A tyrosine in a loop, with a methionine beside it, marked the binding site on the target, a sequence from the alpha subunit of Clostridium DNA-directed RNA polymerase. The binder was a nanobody, numbered here sequentially along its chain. Every structure and every effect on binding described below was computed, not measured.

Target sequence: MRKNKRDELRELNLSIRAYNSLRNMGINTLEDLSMYSKKQLYQFKGIGIVSLRKIEKGLDKKNMKMEAV

Starting nanobody: EVQLVESGGGLVQPGGSLTLSCAASGFTFSSYIMAWYRQAPGKKRELVAYIDDDGTGHYMKSVKGRFTISRDNAKNSVYLQMNSLRAEDTAVYYCAAISFREQLIYWGQGTLVTVSS

Here is the predicted structure of the unmutated complex.
């Protein structure tokens, strides 16, 4: 049985502003993140190139990818 | 004022089907990404599916092939067709409208779906 998902977003080491932006816009899991493209994630307040790189790294660690387009 | 009103929830047996509807008002519906989220007891609310303004649907892995999101811009409505339902799909399902311009997500009040023998 796979363990339940905890607060995976904390593993990304995002700033508090970026973390809160994702949570406030309904992103609670890495799978939620992976449903969005890089272009769409840039539209979130507080998400810039540094945050996006951390997100990409966290998804790669779990063999996940952002939506292409 | 923005309003999202879900309907269509209920009790269904495993393997069954159910269609959720969400009627929207108070915004320019055709320009918004519309989504369905769900929240099971003791779990975080999670994104199930969203449909962009051109009608392309995107799905979480566990529902691909079983769920279909669609929209009818003339009726300001979004739908979630749920087939091959499993106990794990039991949750309150929420309609949502996502505005990147406003940095806001608008929520409906939710409709309960129970999948049980």
């Amino acid at each position: 049985m796979r363990k339940n998902k905890r607060d995976e977003l904390r593993e990304l080491n995002l700033s508090i502003r970026a973390y809160n932006s994702l949570r406030n816009m309904g992103i609670n899991t890495l799978e939620d993140l992976s449903m969005y493209s890089k272009k769409q994630l840039y539209q979130f307040k507080g998400i810039g190139i540094v945050s996006l790189r951390k997100i990409e790294k966290g998804l790669d660690k779990k063999n996940m990818k952002m939506e292409a387009v | 004022e923005v309003q999202l009103v879900e309907s269509g929830g209920g009790l269904v047996q495993p393997g069954g089907s159910l269609t959720l509807s969400c009627a929207a008002s108070g915004f320019t519906f055709s320009s918004y990404i519309m989504a369905w989220y769900r929240q099971a007891p003791g779990k975080k609310r999670e994104l199930v599916a969203y449909i962009d303004d051109d009608g392309t649907g995107h799905y979480m892995k566990s529902v691909k092939g079983r769920f279909t999101i669609s929209r009818d811009n003339a009726k300001n409505s979004v739908y979630l067709q749920m087939n091959s339902l499993r106990a794990e799909d039991t949750a309150v399902y929420y309609c949502a409208a996502i505005s990147f311009r406003e940095q806001l997500i608008y929520w409906g009040q939710g409709t309960l779906v129970t999948v049980s023998s």

In the starting model, the binder's Leu47 and Tyr50 lay against that pair, target Met35 and Tyr36. Framework residues hydrogen-bonded to target Gly26, Asn28, Glu31 and Asp32, while CDR3 reached Met25 and Gln43 to Lys45. Each trial altered the current lead, the best nanobody so far, and substitutions were kept only where stated.

## Trial 1: Positions 59, 104 and 105

The substitutions were Tyr59 to Phe, Leu104 to Met and Ile105 to Met. Tyr59 had grazed target Met35, Leu104 had grazed Met25, and Ile105 both Asn24 and Met25. The variant underperformed in silico. It could not be placed reliably on the target, which such faint contacts did not explain.

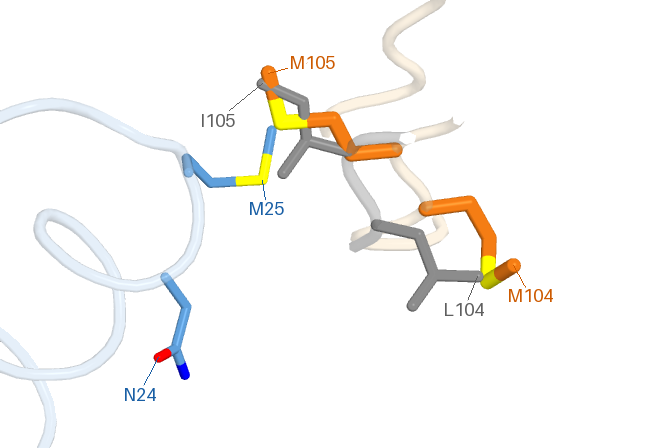
Ile105 to Met and Leu104 to Met, with old side chains gray, new ones orange, and target Asn24 and Met25 blue. Throughout, dashed lines are the polar contacts of just the one model drawn; only those that persist from model to model count as bonds in the text.

## Trial 2: Positions 52, 100 and 103

This trial combined Asp52 to Ser, Phe100 to Leu and Gln103 to Asn. Asp52 had lacked a consistent partner, Phe100 had rested on target Met25, Gln43 and Phe44, and Gln103 had hydrogen-bonded to the backbone of Gln43 and Lys45. The set was predicted to be deleterious, and no clear binding mode remained. Losing the ring or shortening the amide's reach could each have been responsible.

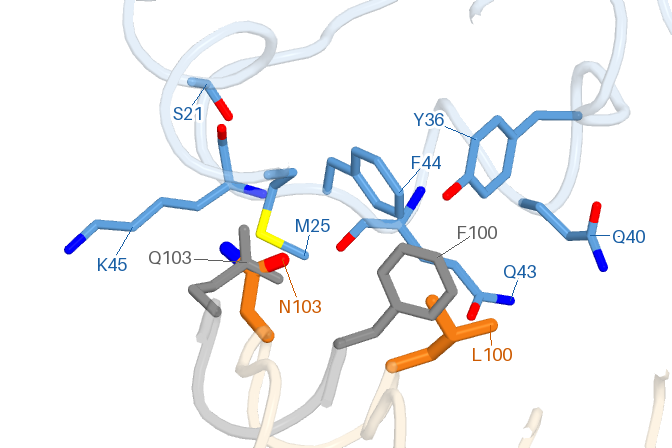
Phe100 to Leu and Gln103 to Asn near target Met25, Gln43, Phe44 and Lys45.

## Trial 3: Positions 50, 58 and 105

Tyr50 to Leu came with His58 to Val and Ile105 to His. Besides its packing, Tyr50 had hydrogen-bonded to target Gln40 and the Met35 backbone. His58 had brushed target Met35, Glu67 and Val69, and Ile105 had brushed Asn24 and Met25. The modelled interface deteriorated, leaving the binder's position uncertain. The lost tyrosine bonds were a plausible cause, though not isolated.

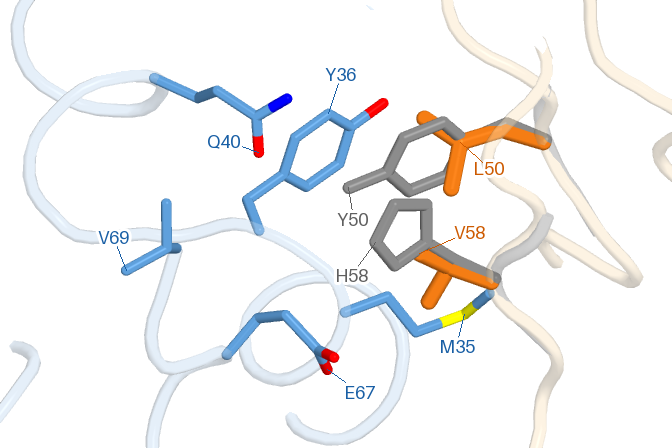
Tyr50 to Leu and His58 to Val, overlaid on the earlier pose, with target Met35, Tyr36, Gln40 and Glu67.

## Trial 4: Positions 33, 52 and 101

Ile33 to Leu, Asp52 to Leu and Arg101 to Ser replaced residues with no persistent target contact. This variant outperformed the start in silico and became the current lead. Leu33 now lightly touched target Tyr36, Leu52 did the same at Gln40, and Ser101 stayed free. These marginal contacts did not reveal which substitution mattered.

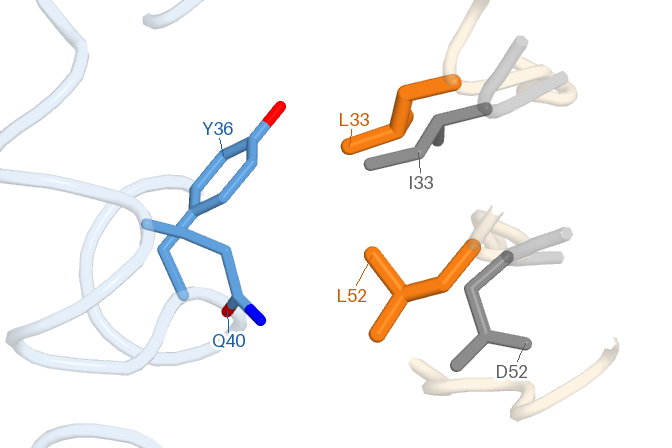
Asp52 to Leu and Ile33 to Leu beside target Tyr36 and Gln40.

## Trial 5: Position 105

Ile105 to Leu altered a CDR3 residue that by now sat against target Met25. The substitution was predicted to be neutral and was not kept. Leucine made the same contact, and binder Phe100 gained one with target Tyr36. Either aliphatic isomer apparently suited the nonpolar methionine.

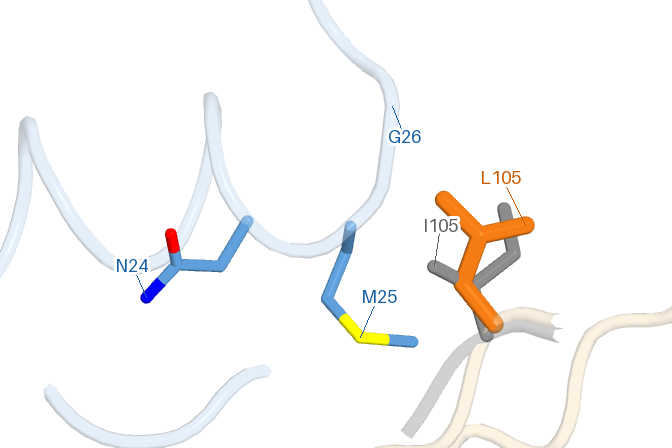
Ile105 to Leu beside target Asn24, Met25 and Gly26.

## Trial 6: Position 98

Ile98 to Val shortened a CDR3 side chain that had only skimmed target Met25 and Tyr36. The variant was predicted to bind far more weakly and had no dependable placement. Direct contacts did not account for this; isoleucine may have supported the shape of the loop.

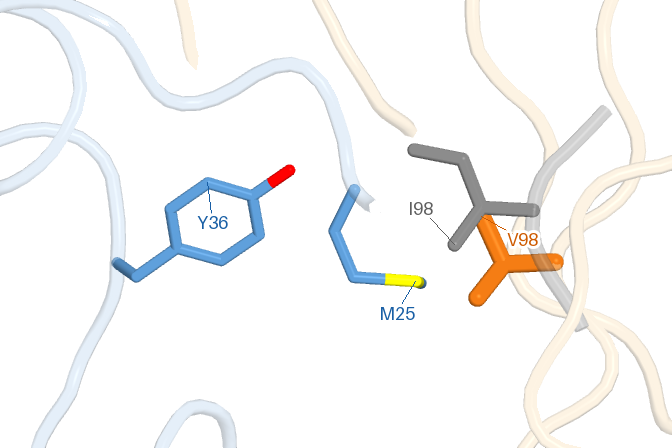
Ile98 to Val near target Met25 and Tyr36.

## Trial 7: Position 58

His58 to Arg changed a CDR2 residue that lay against target Glu67. The modelled interface improved, and Arg58 joined the current lead. Arginine kept that packing and added a salt bridge to Glu67 and a hydrogen bond to the target's Val69 backbone, although binder Met60 left target Met35. A long, positively charged side chain probably suited this acidic end of the target.

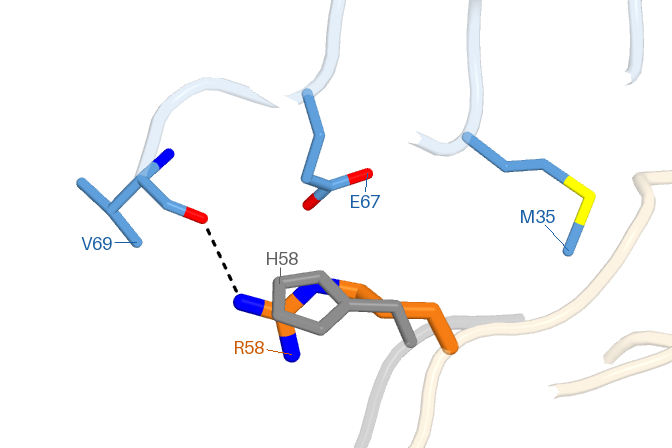
His58 to Arg with target Met35, Glu67 and Val69.

## Trial 8: Position 100

Phe100 to His exchanged the ring resting on target Gln43 and Phe44 for a smaller, more polar one. This was predicted to diminish binding sharply. No well-defined complex emerged, suggesting that aromaticity alone was insufficient and that size or hydrophobicity mattered.

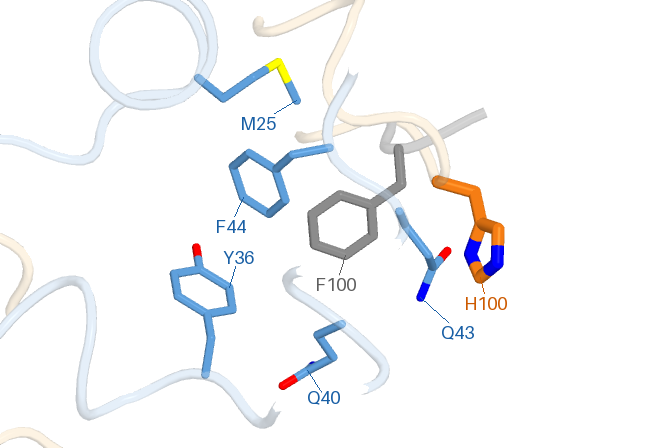
Phe100 to His, overlaid on the earlier pose, with target Met25, Gln43 and Phe44.

## Trial 9: Position 50

Tyr50 to Val replaced the residue that covered target Met35 and Tyr36 and hydrogen-bonded to Gln40 and the Met35 backbone. The variant underperformed the current lead in silico. Valine kept the packing but could not form those bonds. Binder Leu33, Leu52 and Arg58 gained packing, while Tyr37 lost its packing on target Gly26, and Arg45 and Leu47 lost backbone hydrogen bonds to target Asn28 and Asp32. Tyrosine therefore seemed to help seat the framework too.

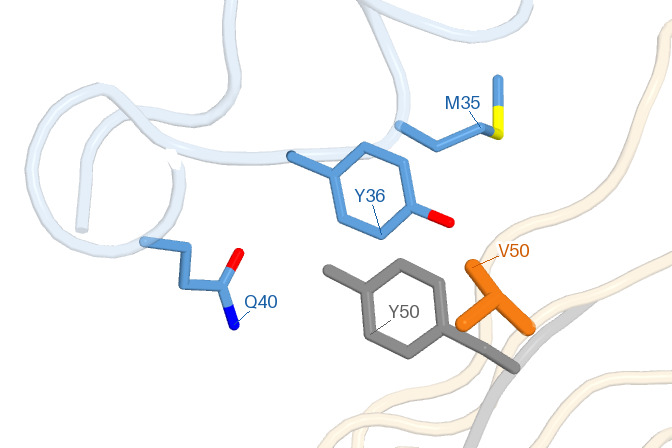
Tyr50 to Val with target Met35, Tyr36 and Gln40.

## Trial 10: Position 52

Leu52 to Trp enlarged a side chain in glancing contact with target Gln40. The modelled interface deteriorated severely, and the binder found no settled orientation. The indole may have been too bulky for the space.

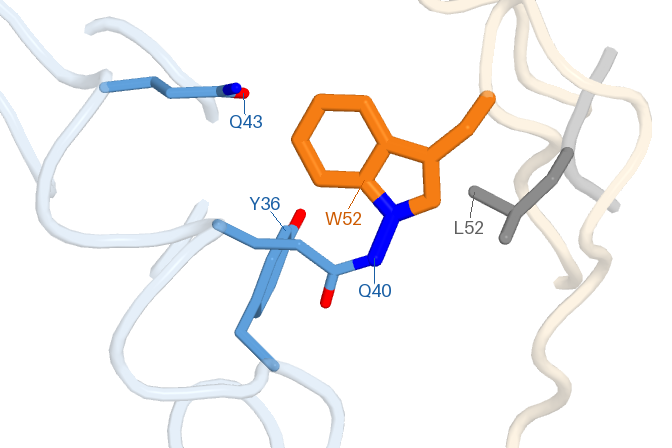
Leu52 to Trp near target Tyr36, Gln40 and Gln43.

## Trial 11: Position 52

Leu52 to His put a smaller ring in place of the same leucine beside target Gln40. It was predicted to be strongly deleterious, again without a reliable complex. Since aspartate and leucine had both been accommodated, rigid ring shape seemed a likelier problem than polarity.

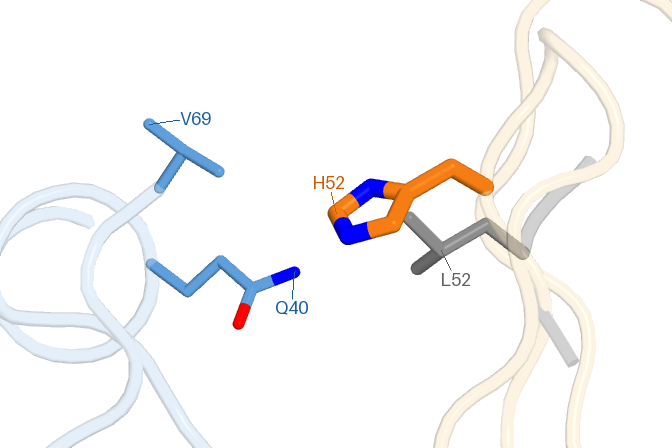
Leu52 to His near target Gln40 and Val69.

## Trial 12: Positions 58, 99 and 104

Arg58 to His was combined with Ser99 to Asp and Leu104 to Lys. Arg58 had bonded to target Glu67 and Val69, and the others had grazed Met25. Predicted binding was much weaker, with no trustworthy placement. His58 had supported a defined complex earlier, so new charges near the nonpolar Met25 may have compounded the loss of the salt bridge.

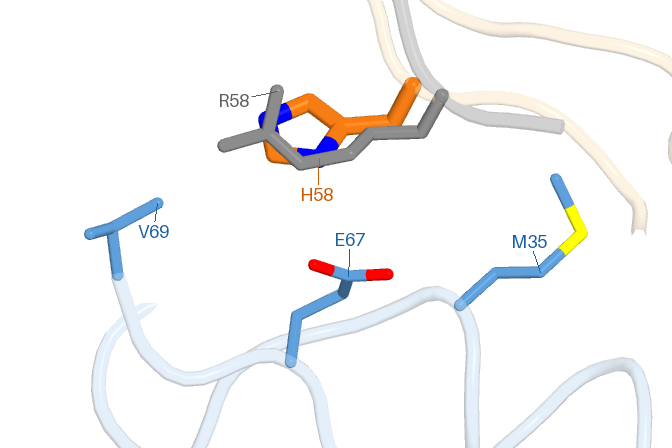
Arg58 to His with target Met35, Glu67 and Val69.

## Trial 13: Position 100

Phe100 to Ser put a small hydroxyl side chain where the ring had met target Gln43 and Phe44. The variant underperformed by a wide margin in silico. Its binding mode was unresolved, as with histidine and the leucine-containing combination, consistent with a need for a large nonpolar ring.

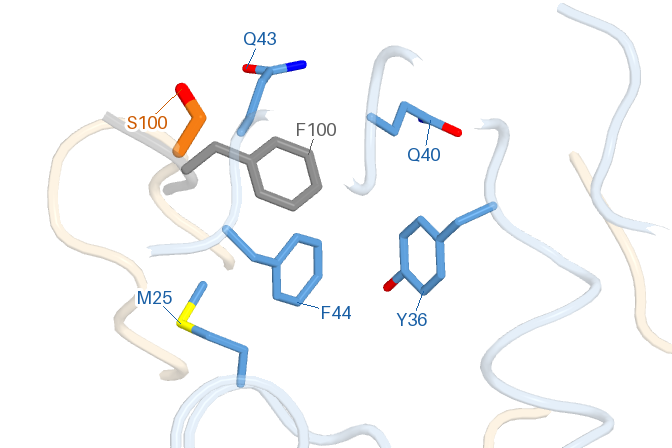
Phe100 to Ser, overlaid on the earlier pose, with target Met25, Gln43 and Phe44.

## Trial 14: Positions 33, 57 and 105

The substitutions were Leu33 to Gln, Gly57 to Thr and Ile105 to Leu. Leu33 had brushed target Tyr36 and Gln40, Gly57 had no regular partner, and Ile105 had rested on Met25. Together they were predicted to boost binding, and all entered the current lead. Gln33 hydrogen-bonded to target Tyr36, Thr57 made no lasting contact and Leu105 stayed on Met25, while binder Gln103 lost packing against target Phe44. The new hydrogen bond was a likely contributor, given that Leu105 alone had been neutral, but Gln33 was never tested separately.

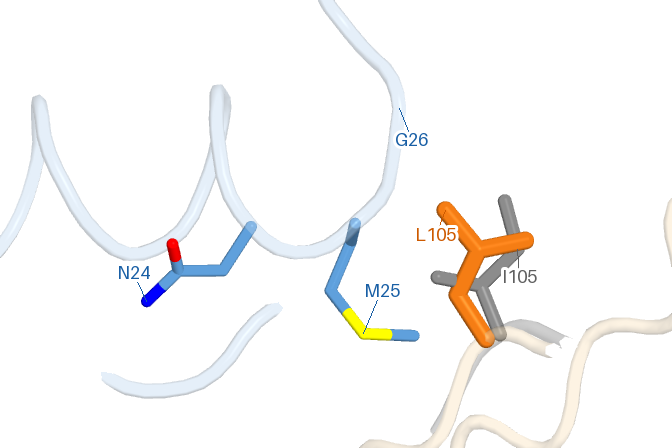
Ile105 to Leu with target Asn24, Met25 and Gly26.

## Trial 15: Positions 103, 104 and 105

Gln103 to Asp accompanied Leu104 to Asn and Leu105 to Ile. Gln103 had hydrogen-bonded to the target backbone at Gln43 and Lys45, and both leucines had touched Met25, Leu104 only lightly. The variant was predicted to bind much more weakly and could not be positioned with confidence. Isoleucine had been tolerated before, so suspicion fell on the polar Asn104 and especially on Asp103, whose carboxylate cannot donate hydrogen bonds.

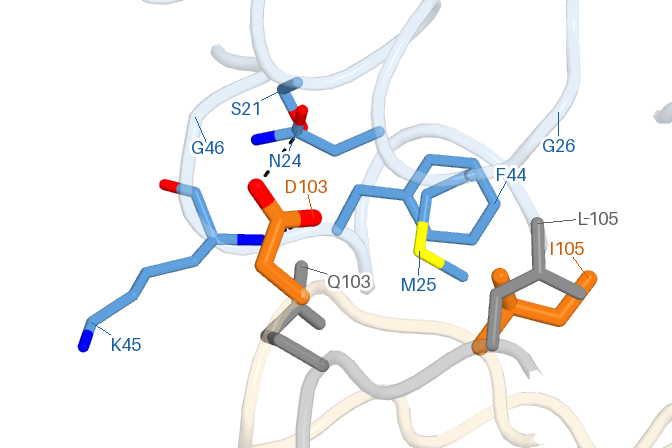
Gln103 to Asp and Leu105 to Ile near target Met25, Phe44 and Lys45.

## Trial 16: Positions 50, 104 and 105

Tyr50 to Ala was made with Leu104 to Ile and Leu105 to Phe. Tyr50 had engaged target Met35, Tyr36 and Gln40, while the leucines bordered Met25. The modelled interface deteriorated greatly, and no convincing arrangement remained. Alanine presumably gave up even the packing that valine had kept, though the CDR3 substitutions may have contributed.

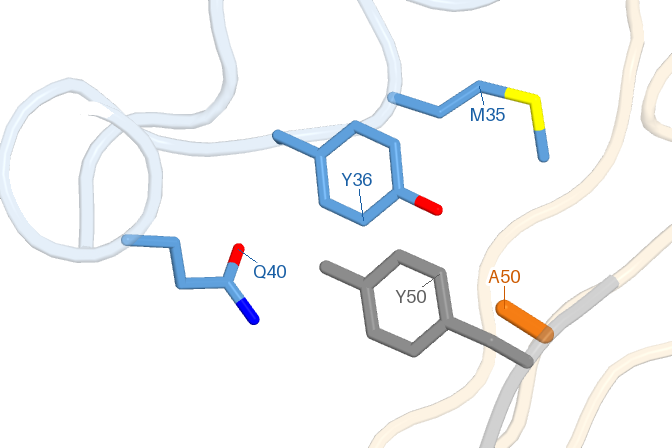
Tyr50 to Ala with target Met35, Tyr36 and Gln40.

## What the predictions favored

The best design came from trial 14 and far outperformed the start in silico, with a confidently modelled interface. It carried Gln33, Leu52, Thr57, Arg58, Ser101 and Leu105.

Final nanobody: EVQLVESGGGLVQPGGSLTLSCAASGFTFSSYQMAWYRQAPGKKRELVAYILDDGTTRYMKSVKGRFTISRDNAKNSVYLQMNSLRAEDTAVYYCAAISFSEQLLYWGQGTLVTVSS

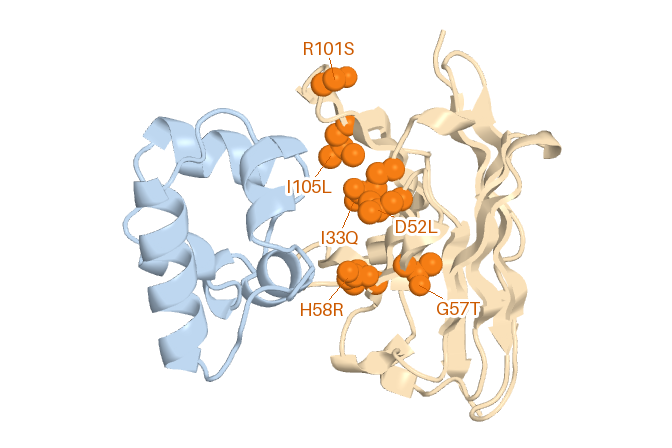
The final complex, with the target pale blue, the binder pale orange and side chains that differ from the start as orange spheres.

The predictions favored a binder with aromatic anchors: Tyr50, packing and hydrogen-bonding around target Met35, Tyr36 and Gln40, and Phe100, presenting a nonpolar ring to Met25, Gln43 and Phe44. They also favored a long cation at 58 for target Glu67, isoleucine at 98, and leucine or isoleucine at 105 for target Met25. Glutamines at 33 and 103 supplied hydrogen bonds, though the evidence for them came only from combined substitutions. The binder's framework residues Tyr37, Lys44, Arg45, Leu47, Met60 and Lys61 completed the interface and were never varied.

The predictions disfavored smaller side chains at binder positions 50, 98 and 100, rings at 52 and, less certainly, new charges at 99, 103 and 104.